# Designing a minibinder for an actinomycete transcriptional regulator

The target is a transcriptional regulator from Actinomycetes.

Target sequence: MTTSGRPLKDILPNVIHSPIRLSILGVLNQVDQIYFSDLKGLIGVSDAELSRQLRVLEQDHIVAISKRRENRKSVTVVSLTEDGRSRFEDYLSELNTIVNGRL

Starting binder sequence: QRISLFSLIEQAVAIVEEEGGEEEPTEETIRELAKSEDAEEVARRAARLFRRRLKAKADEEDEDEEEIEELLEVFYILFKVFLPLIRYLLQ

Co-folded model of the target and the binder:
Amino acid sequence: MTTSGRPLKDILPNVIHSPIRLSILGVLNQVDQIYFSDLKGLIGVSDAELSRQLRVLEQDHIVAISKRRENRKSVTVVSLTEDGRSRFEDYLSELNTIVNGRL
Amino acid sequence: QRISLFSLIEQAVAIVEEEGGEEEPTEETIRELAKSEDAEEVARRAARLFRRRLKAKADEEDEDEEEIEELLEVFYILFKVFLPLIRYLLQ
């Protein structure tokens, strides 16, 4: 039970049941944007797995995926949406409150 | 008040160092940890210390151990990506 009386999974429910999505959000929270290739390296998963997880987050409007051309090369850039960042920061705030209240 | 992943990790390191009798960690101390040790090993050590502390508190307050294990799993996942991320950002 969070300090607000809401279970953590009610704040960001799909994230709690996926270690990969939690990791993605943790990385995206610390940057304005990141290349897909760099994000893949940080999370340590395959292209297919990362694409699948990002699609889930995009469908929930948590992340934004942009395809761009840089130096005549197609690249994919990932970021949190404004709503996604706000929701994840609320989740971290509740997590911190629980940790401090129990420690 | 909102909190970042960095702030959560700072608190975790402070807890680990308090149990060892060391001074409160600084941003420089966290950066040195990221350079000198495997991020997964650091995360595992922090999770073990958190587990011990939360379990002792739960026994005192008769709290649900399953909820504590779920909290520890989330913390471990977030902490594990933090150190490689710091190395990435310092490049």

All structures and binding changes described here are computed predictions, not laboratory measurements.

## Step 1

Problem: What happens when the starting binder takes one substitution in each helix: p.Ala12Phe, p.Lys35Gln, p.Phe50Leu and p.Glu67Leu?

Solution: It is predicted to bind more tightly, and becomes the running best. Binder Glu67 forms a salt bridge with target Arg102 and a hydrogen bond to the Met1 backbone; leucine instead packs against target Leu8, Ile98 and Arg102. Binder Phe12 reaches target Val99, position 50 lets go of target Leu103, and position 35 stays out of contact. Added nonpolar packing may explain the gain, though no single substitution can claim it.

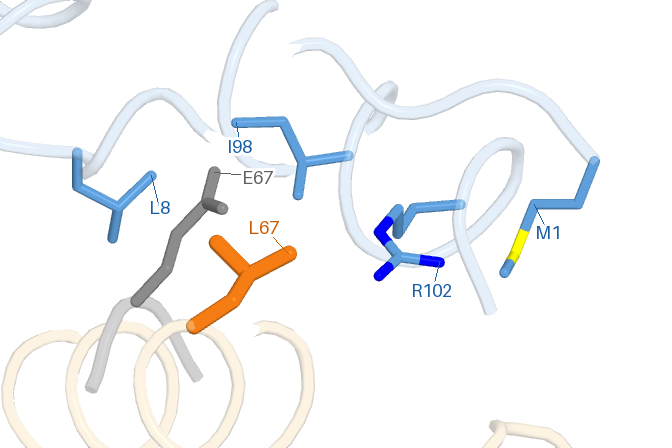
Binder p.Glu67Leu, with the old side chain gray, the new one orange, and target Met1, Leu8, Ile98 and Arg102 blue. Dashes in these pictures mark polar contacts in a single prediction; the text counts only contacts that most of the models share.

## Step 2

Problem: How does the binder respond to p.Arg2Asn in its opening loop, with p.Leu78His and p.Leu85Val in helix 4?

Solution: It is predicted to bind far more weakly, so all three are dropped. The original arginine pairs with target Glu89, while the leucines cover target Leu22, Val27 and Gln30. The variant cannot be placed reliably, so its contacts are unknown; a polar histidine facing nonpolar surface is one suspect.

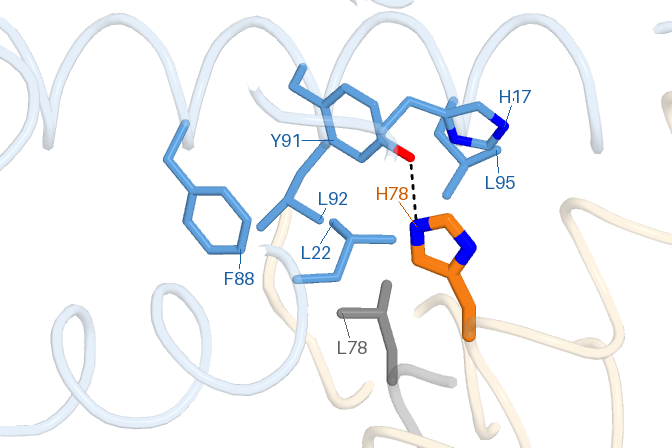
Binder p.Leu78His with target His17, Leu22, Phe88, Tyr91, Leu92 and Leu95.

## Step 3

Problem: What about p.Leu78Phe alone?

Solution: This variant is predicted to bind more weakly, and leucine stays. Phenylalanine keeps the contact with target Leu22 and adds target Phe88 and Leu92, but the binder's first two residues lose contacts with target Ser93 and Ser86. The larger ring may fit only at the opening loop's expense.

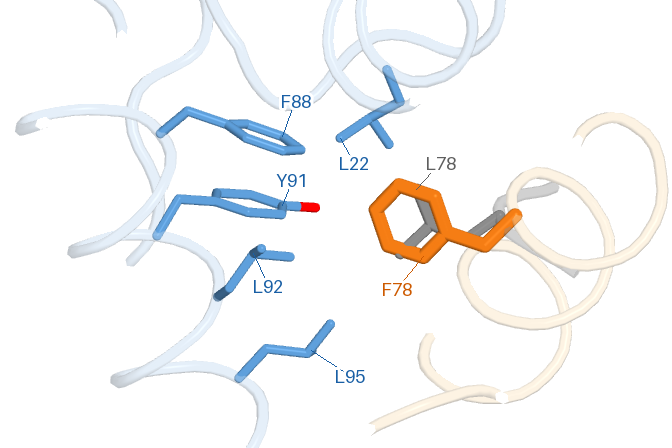
Binder p.Leu78Phe with target Leu22, Phe88, Tyr91, Leu92 and Leu95.

## Step 4

Problem: What follows from p.Gln1Asn at the binder's tip, plus p.Leu78Lys and p.Leu89Phe in helix 4?

Solution: The design is predicted to bind much more weakly and is set aside. No trustworthy complex emerges. In the running best, binder Leu78 rests against target Leu22, and burying a lysine's charge there would plausibly be costly, although the other substitutions may contribute.

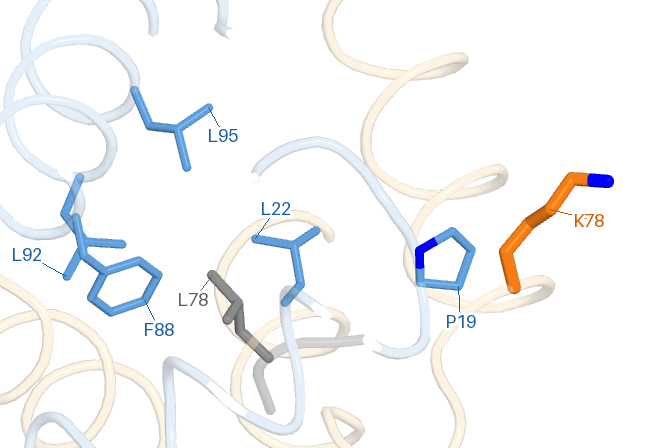
Binder p.Leu78Lys, overlaid on the earlier pose, with target Pro19, Leu22, Phe88, Leu92 and Leu95.

## Step 5

Problem: Where do p.Ile3Phe and p.Ser4Thr in the opening loop, with p.Lys57Trp in helix 3, lead?

Solution: To a new running best, predicted to bind more tightly. Binder Phe3 lies against target Leu92, Ser93 and Asn96, much where isoleucine sits, while position 4 remains marginal. Binder Trp57 trades lysine's contact with target Leu103 for Ile98 and Arg102. The two rings may cover the target's last helix and tail more fully, but their effects cannot be separated.

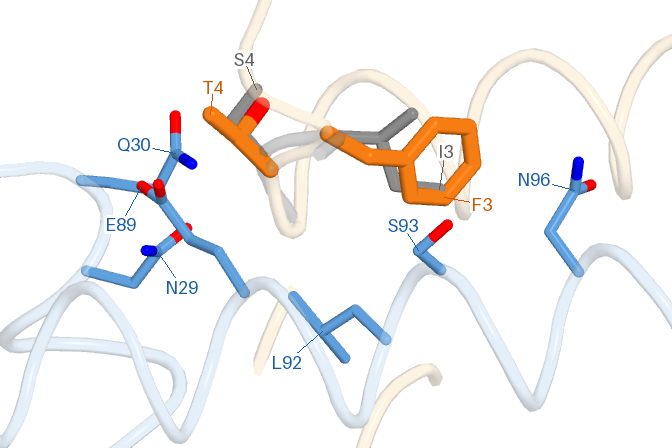
Binder p.Ile3Phe and p.Ser4Thr with target Asn29, Gln30, Glu89, Leu92, Ser93 and Asn96.

## Step 6

Problem: What does one added hydroxyl, p.Phe75Tyr in helix 4, do?

Solution: With tyrosine the binder is predicted to bind more tightly, and the substitution is kept. Both rings pack against target Leu95 and Val99, so the contacts do not explain the gain.

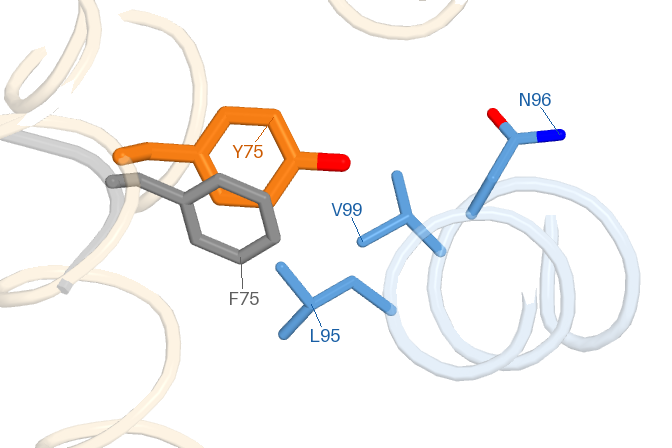
Binder p.Phe75Tyr with target Leu95, Asn96 and Val99.

## Step 7

Problem: What if p.Trp57Arg exchanges a ring for a positive charge in helix 3?

Solution: Predicted binding is essentially unchanged, and the running best stands. Tryptophan leans on target Arg102, whereas arginine contacts target Leu103 and hydrogen-bonds to its backbone. The target's tail apparently accommodates either chemistry.

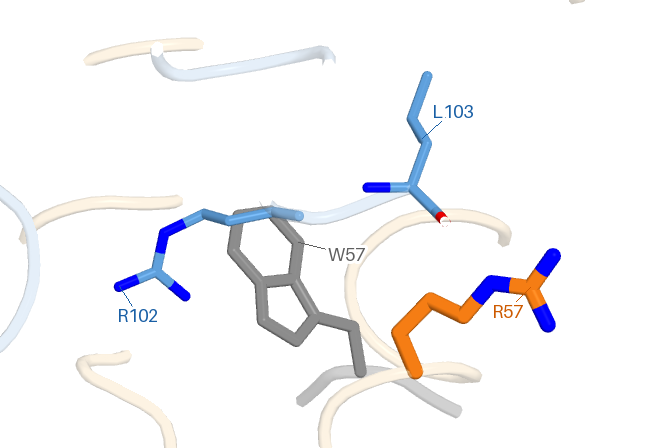
Binder p.Trp57Arg, with the old binder overlaid on the new pose, beside target Arg102 and Leu103.

## Step 8

Problem: How do p.Leu5Ser in helix 1 and p.Leu67Met and p.Ile77Thr in helix 4 fare together?

Solution: The variant is predicted to bind more weakly and is not kept. Binder Ser5 loses leucine's hold on target Gly26, Asn29 and Gln30. Binder Thr77 retains target Pro19 but gives up Leu22 and Ser23. Although the methionine reaches target Leu8 and Ile98, the binder shifts position, suggesting that the two small polar side chains leave too little packing to seat it.

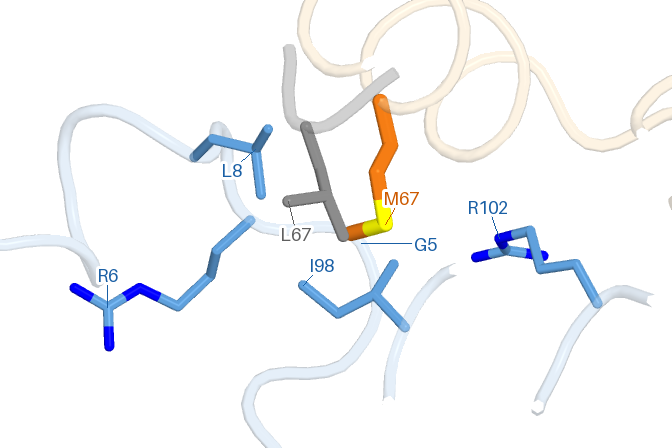
Binder p.Leu67Met with target Gly5, Arg6, Leu8, Ile98 and Arg102.

## Step 9

Problem: The substitutions p.Arg2Lys, p.Phe6Leu and p.Leu89Phe preserve charge or nonpolar character near the binder's two ends. What is their effect?

Solution: The binder is predicted to bind far more weakly, so none is retained. Lysine keeps the salt bridge to target Glu89, position 6 still grazes target Gln30, and the new phenylalanine meets target Val31. However, binder Phe3 loses target Leu92, and binder Leu5 loses its backbone hydrogen bond to target Asn29. With hydrogen bonds gained elsewhere, these losses only partly explain so large a drop.

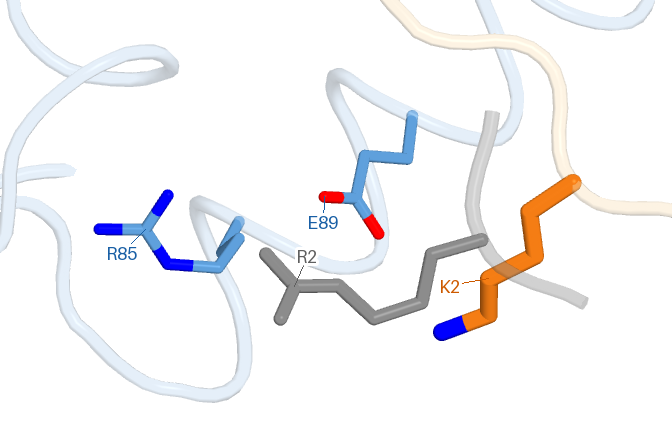
Binder p.Arg2Lys with target Arg85 and Glu89.

## Step 10

Problem: What should we expect from p.Leu5Ile in helix 1, with p.Glu63Lys and p.Leu85Phe in helix 4?

Solution: This combination is predicted to bind much more weakly and is discarded. Isoleucine still touches target Gly26 and Gln30 but lacks the backbone hydrogen bond to Asn29. Position 63 loses a faint contact with target Met1. Binder Phe85 extends beyond target Val27 and Gln30 to Val31 and Leu42, yet packing on target Tyr91, Asn96 and Leu103 is reduced. Altered shapes on one side may unsettle the other.

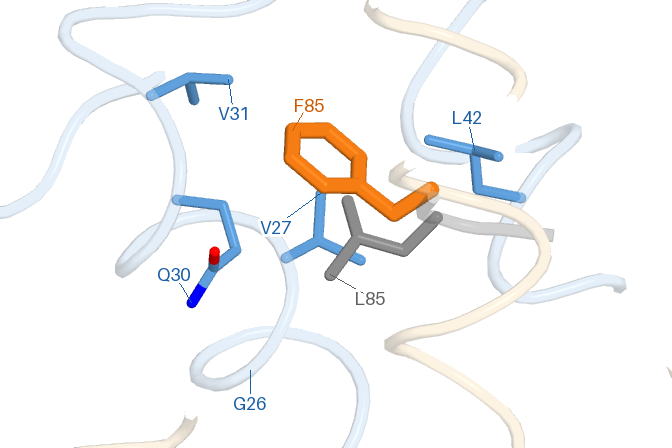
Binder p.Leu85Phe with target Gly26, Val27, Gln30, Val31 and Leu42.

## Step 11

Problem: What does p.Leu67Met do by itself?

Solution: The variant is predicted to bind about as tightly, and leucine remains. Here leucine only brushes target Leu8, and methionine finds no lasting partner. This suggests that the loss in step 8 comes from binder position 5, 77 or both.

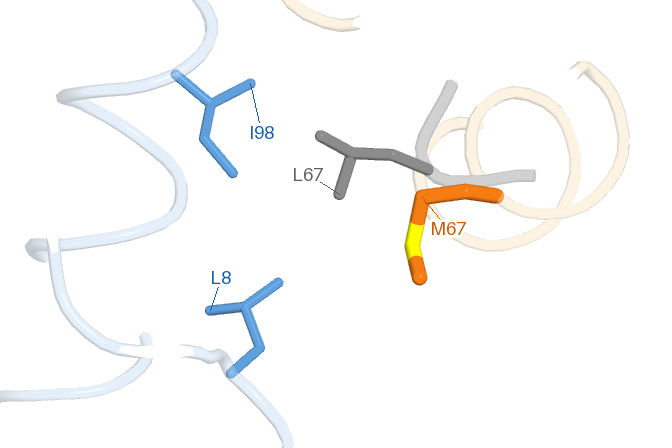
Binder p.Leu67Met with target Leu8 and Ile98.

## Step 12

Problem: How does p.Leu50Phe in helix 3 combine with p.Ile77Glu and p.Leu85Phe in helix 4?

Solution: The result is predicted to bind far more weakly, leaving the running best in place. The phenylalanines pick up target Leu103 and Val31, respectively. Binder Glu77 makes a backbone hydrogen bond with target Ser23 but loses isoleucine's packing on target Leu22 and Ser23. A charge beside this largely nonpolar patch is a likely liability, though the bulk at position 85 may also matter.

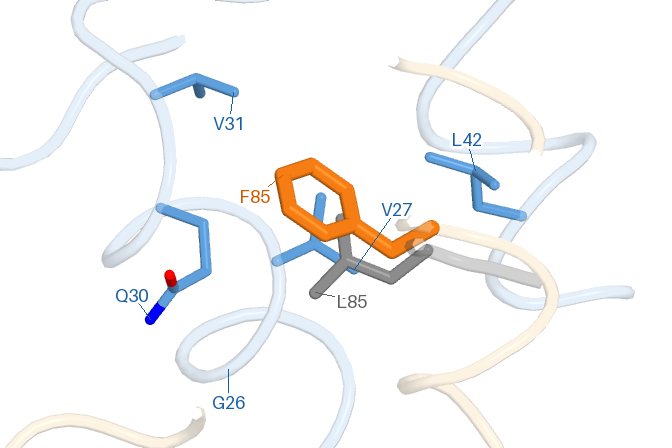
Binder p.Leu85Phe beside target Gly26, Val27, Gln30, Val31 and Leu42.

## Step 13

Problem: Suppose helix 4 takes p.Glu66Thr, p.Leu67Lys and p.Tyr75Lys. What then?

Solution: The binder is predicted to bind much more weakly, and the set is rejected. There is no dependable pose to inspect. Still, lysine seems a poor replacement for the ring covering target Leu95 and Val99, and added positive charge might be unwelcome near target Arg102.

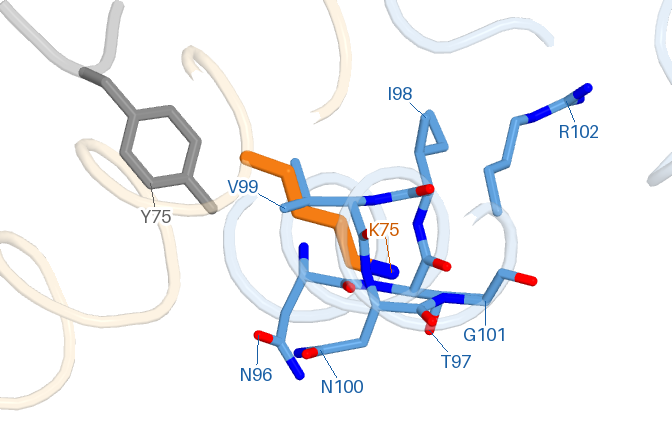
Binder p.Tyr75Lys, overlaid on the earlier pose, with target Asn96 through Arg102.

## Step 14

Problem: What comes of p.Arg2Glu in the opening loop, with p.Glu70Trp, p.Tyr75Phe and p.Leu85Ile in helix 4?

Solution: Predicted to bind far more weakly, this design goes no further. Binder Glu2 puts a negative charge beside target Glu89, presumably turning attraction into repulsion. Position 75 keeps its contacts but undoes step 6, and binder Ile85 loses target Gln30. The tryptophan spreads from target Ile16 onto Leu8, Lys9 and His17, without rescuing the combination.

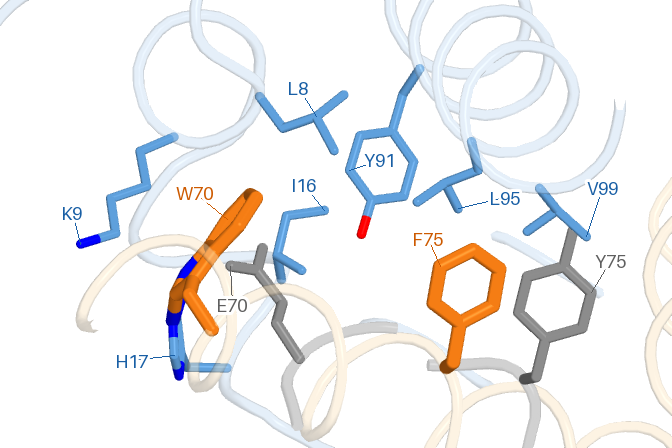
Binder p.Glu70Trp and p.Tyr75Phe with target Leu8, Lys9, Ile16, His17, Tyr91, Leu95 and Val99.

## Step 15

Problem: How does p.Gln11Tyr in helix 1 compare with the running best?

Solution: It is predicted to bind more weakly, so glutamine stays. Tyrosine preserves the contact with target Asn96 and adds packing and a hydrogen bond to target Asn100, while binder Arg53 loses target Leu103. These contacts offer no clear explanation for the decline.

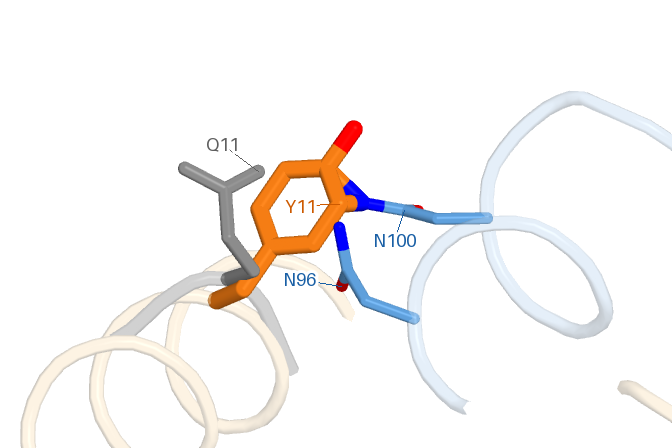
Binder p.Gln11Tyr with target Asn96 and Asn100.

## Step 16

Problem: What happens when p.Ile15Asp, p.Trp57Arg and p.Leu72Arg put charges into helices 1, 3 and 4?

Solution: The design is predicted to bind more tightly, and all three carry forward. Binder Asp15 gives up target Leu103 and only skims Asn96 and Asn100. Position 57 leaves target Arg102 to touch Asn100 and hydrogen-bond to the Val99 backbone, while position 72 remains out of contact. Farther away, binder Gln1 gains a backbone hydrogen bond to target Ser93, as do binder Leu5 and Phe6 to target Gln30. Since p.Trp57Arg alone is neutral in step 7, the gain probably needs at least one of its companions.

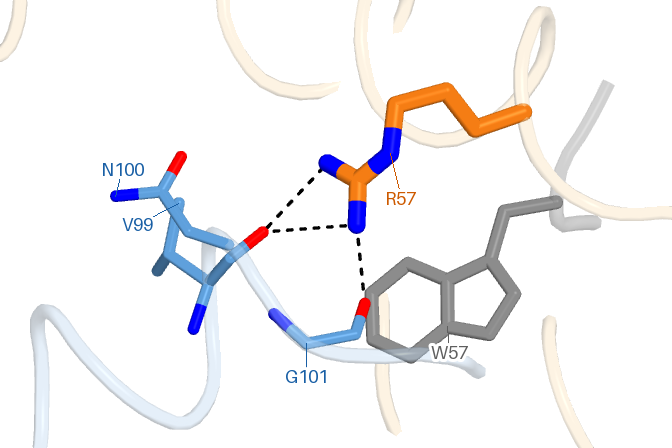
Binder p.Trp57Arg, with the old binder overlaid on the new pose, beside target Val99, Asn100 and Gly101.

## Step 17

Problem: What is the effect of p.Gln1Ser at the tip, with p.Leu71Pro and p.Leu78Tyr in helix 4?

Solution: The variant is predicted to bind far more weakly and is dropped. Its placement is uncertain. Binder Leu71 normally packs against target Leu8, Ile98 and Val99; proline, lacking a backbone hydrogen-bond donor, could distort that stretch of helix. Tyrosine also brings a ring back to position 78, where step 3 disfavors one.

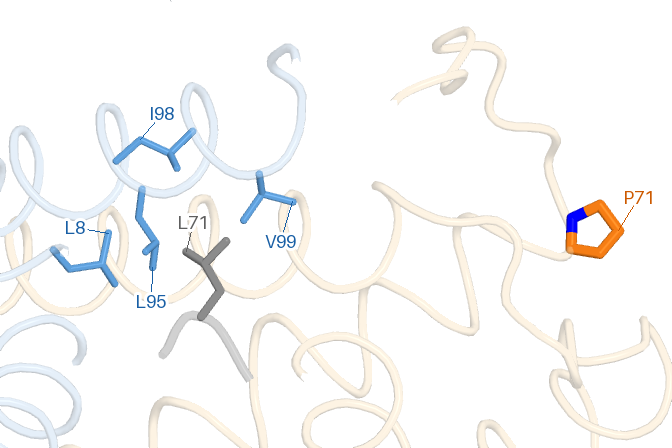
Binder p.Leu71Pro, overlaid on the earlier pose, with target Leu8, Leu95, Ile98 and Val99.

## Step 18

Problem: And p.Phe3Leu in the opening loop, p.Leu8Pro in helix 1 and p.Leu78Glu in helix 4?

Solution: These give a binder predicted to bind much more weakly, and the running best holds. No convincing arrangement is found. The original Phe3 and Leu8 of the binder both contact target Asn96. Proline may disrupt helix 1, and glutamate would bring a charge near target Leu22, Leu92 and Leu95.

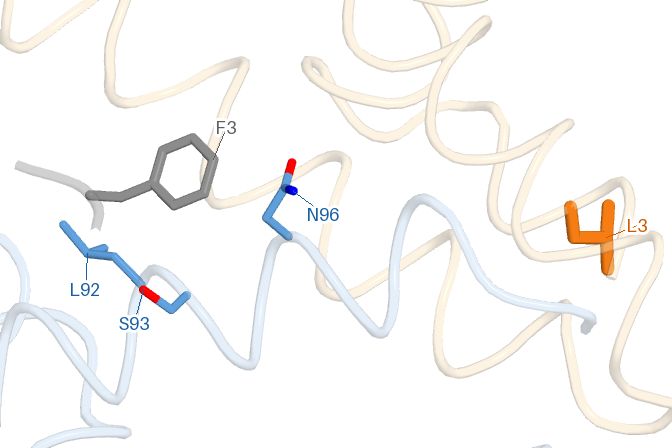
Binder p.Phe3Leu, overlaid on the earlier pose, with target Leu92, Ser93 and Asn96.

## Step 19

Problem: How does p.Phe3His in the opening loop fare alongside p.Glu70Leu, p.Tyr75Ile and p.Leu78Trp in helix 4?

Solution: The design is predicted to bind far more weakly and is not adopted. Its pose is too uncertain to give contacts. The substitutions remove the glutamate that hydrogen-bonds to the backbone of target Leu8, replace the rings on target Leu92 and Val99, and enlarge position 78. Any of these could contribute.

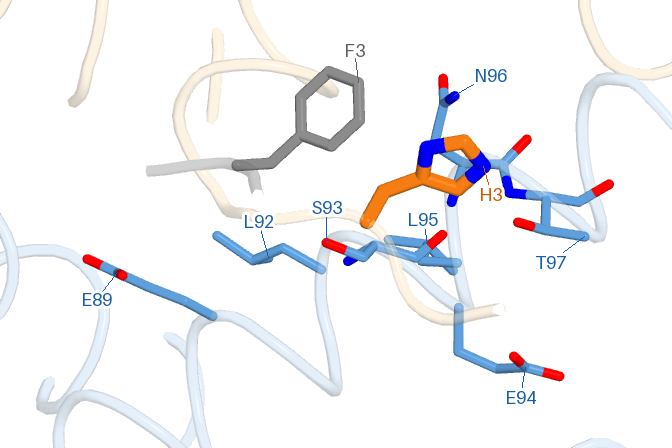
Binder p.Phe3His, overlaid on the earlier pose, with target Glu89 and Leu92 through Thr97.

## What the predictions favor

The overall best is the design from step 16, predicted to bind far more tightly than the start, with a confidently modelled interface. It carries p.Ile3Phe, p.Ser4Thr, p.Ala12Phe, p.Ile15Asp, p.Lys35Gln, p.Phe50Leu, p.Lys57Arg, p.Glu67Leu, p.Leu72Arg and p.Phe75Tyr.

Final binder sequence: QRFTLFSLIEQFVADVEEEGGEEEPTEETIRELAQSEDAEEVARRAARLLRRRLKARADEEDEDEELIEELREVYYILFKVFLPLIRYLLQ

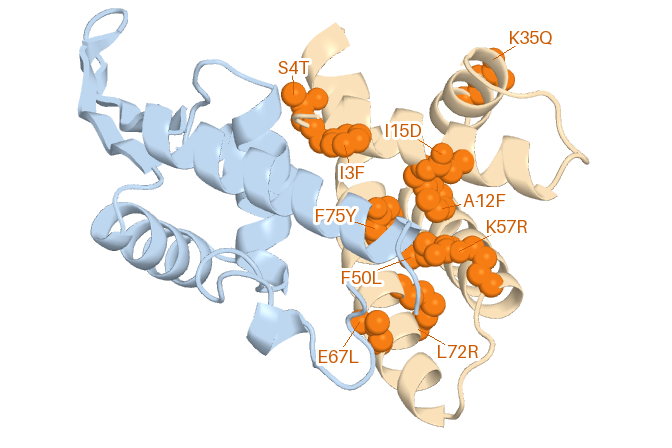
The final complex, with the target pale blue, the binder pale orange and side chains that differ from the start as orange spheres.

The predictions favor a nonpolar face on binder helix 4. Its Leu67 and Leu71 meet target Leu8, while its Leu71, Val74 and Tyr75 together cover target Leu95, Ile98 and Val99. Binder Ile77 sits against target Pro19, Leu22 and Ser23, and binder Leu85 against target Val27 and Gln30. Tyrosine over phenylalanine at position 75 is the only gain traced to a single substitution. Position 67 accepts leucine or methionine, and position 78 does best with leucine among the residues tried.

Around that face, the favored design lays Phe3 on target Leu92, Ser93 and Asn96, keeps Arg2 near target Glu89, and uses the backbone of its Leu5 and Phe6 to hold target Asn29 and Gln30. Binder Glu70 and Tyr88 hydrogen-bond to target Leu8 and Asp38, respectively, while position 57 tolerates tryptophan or arginine.

The predictions argue against rings at position 78. Less directly, because the substitutions come in groups, they also disfavor charges at 75, 77 and 78, small polar residues at 5 and 77, a negative charge at 2, replacement of Leu85, and prolines within the helices. Extra contacts alone are a poor guide: several larger side chains touch more of this target in designs predicted to bind more weakly.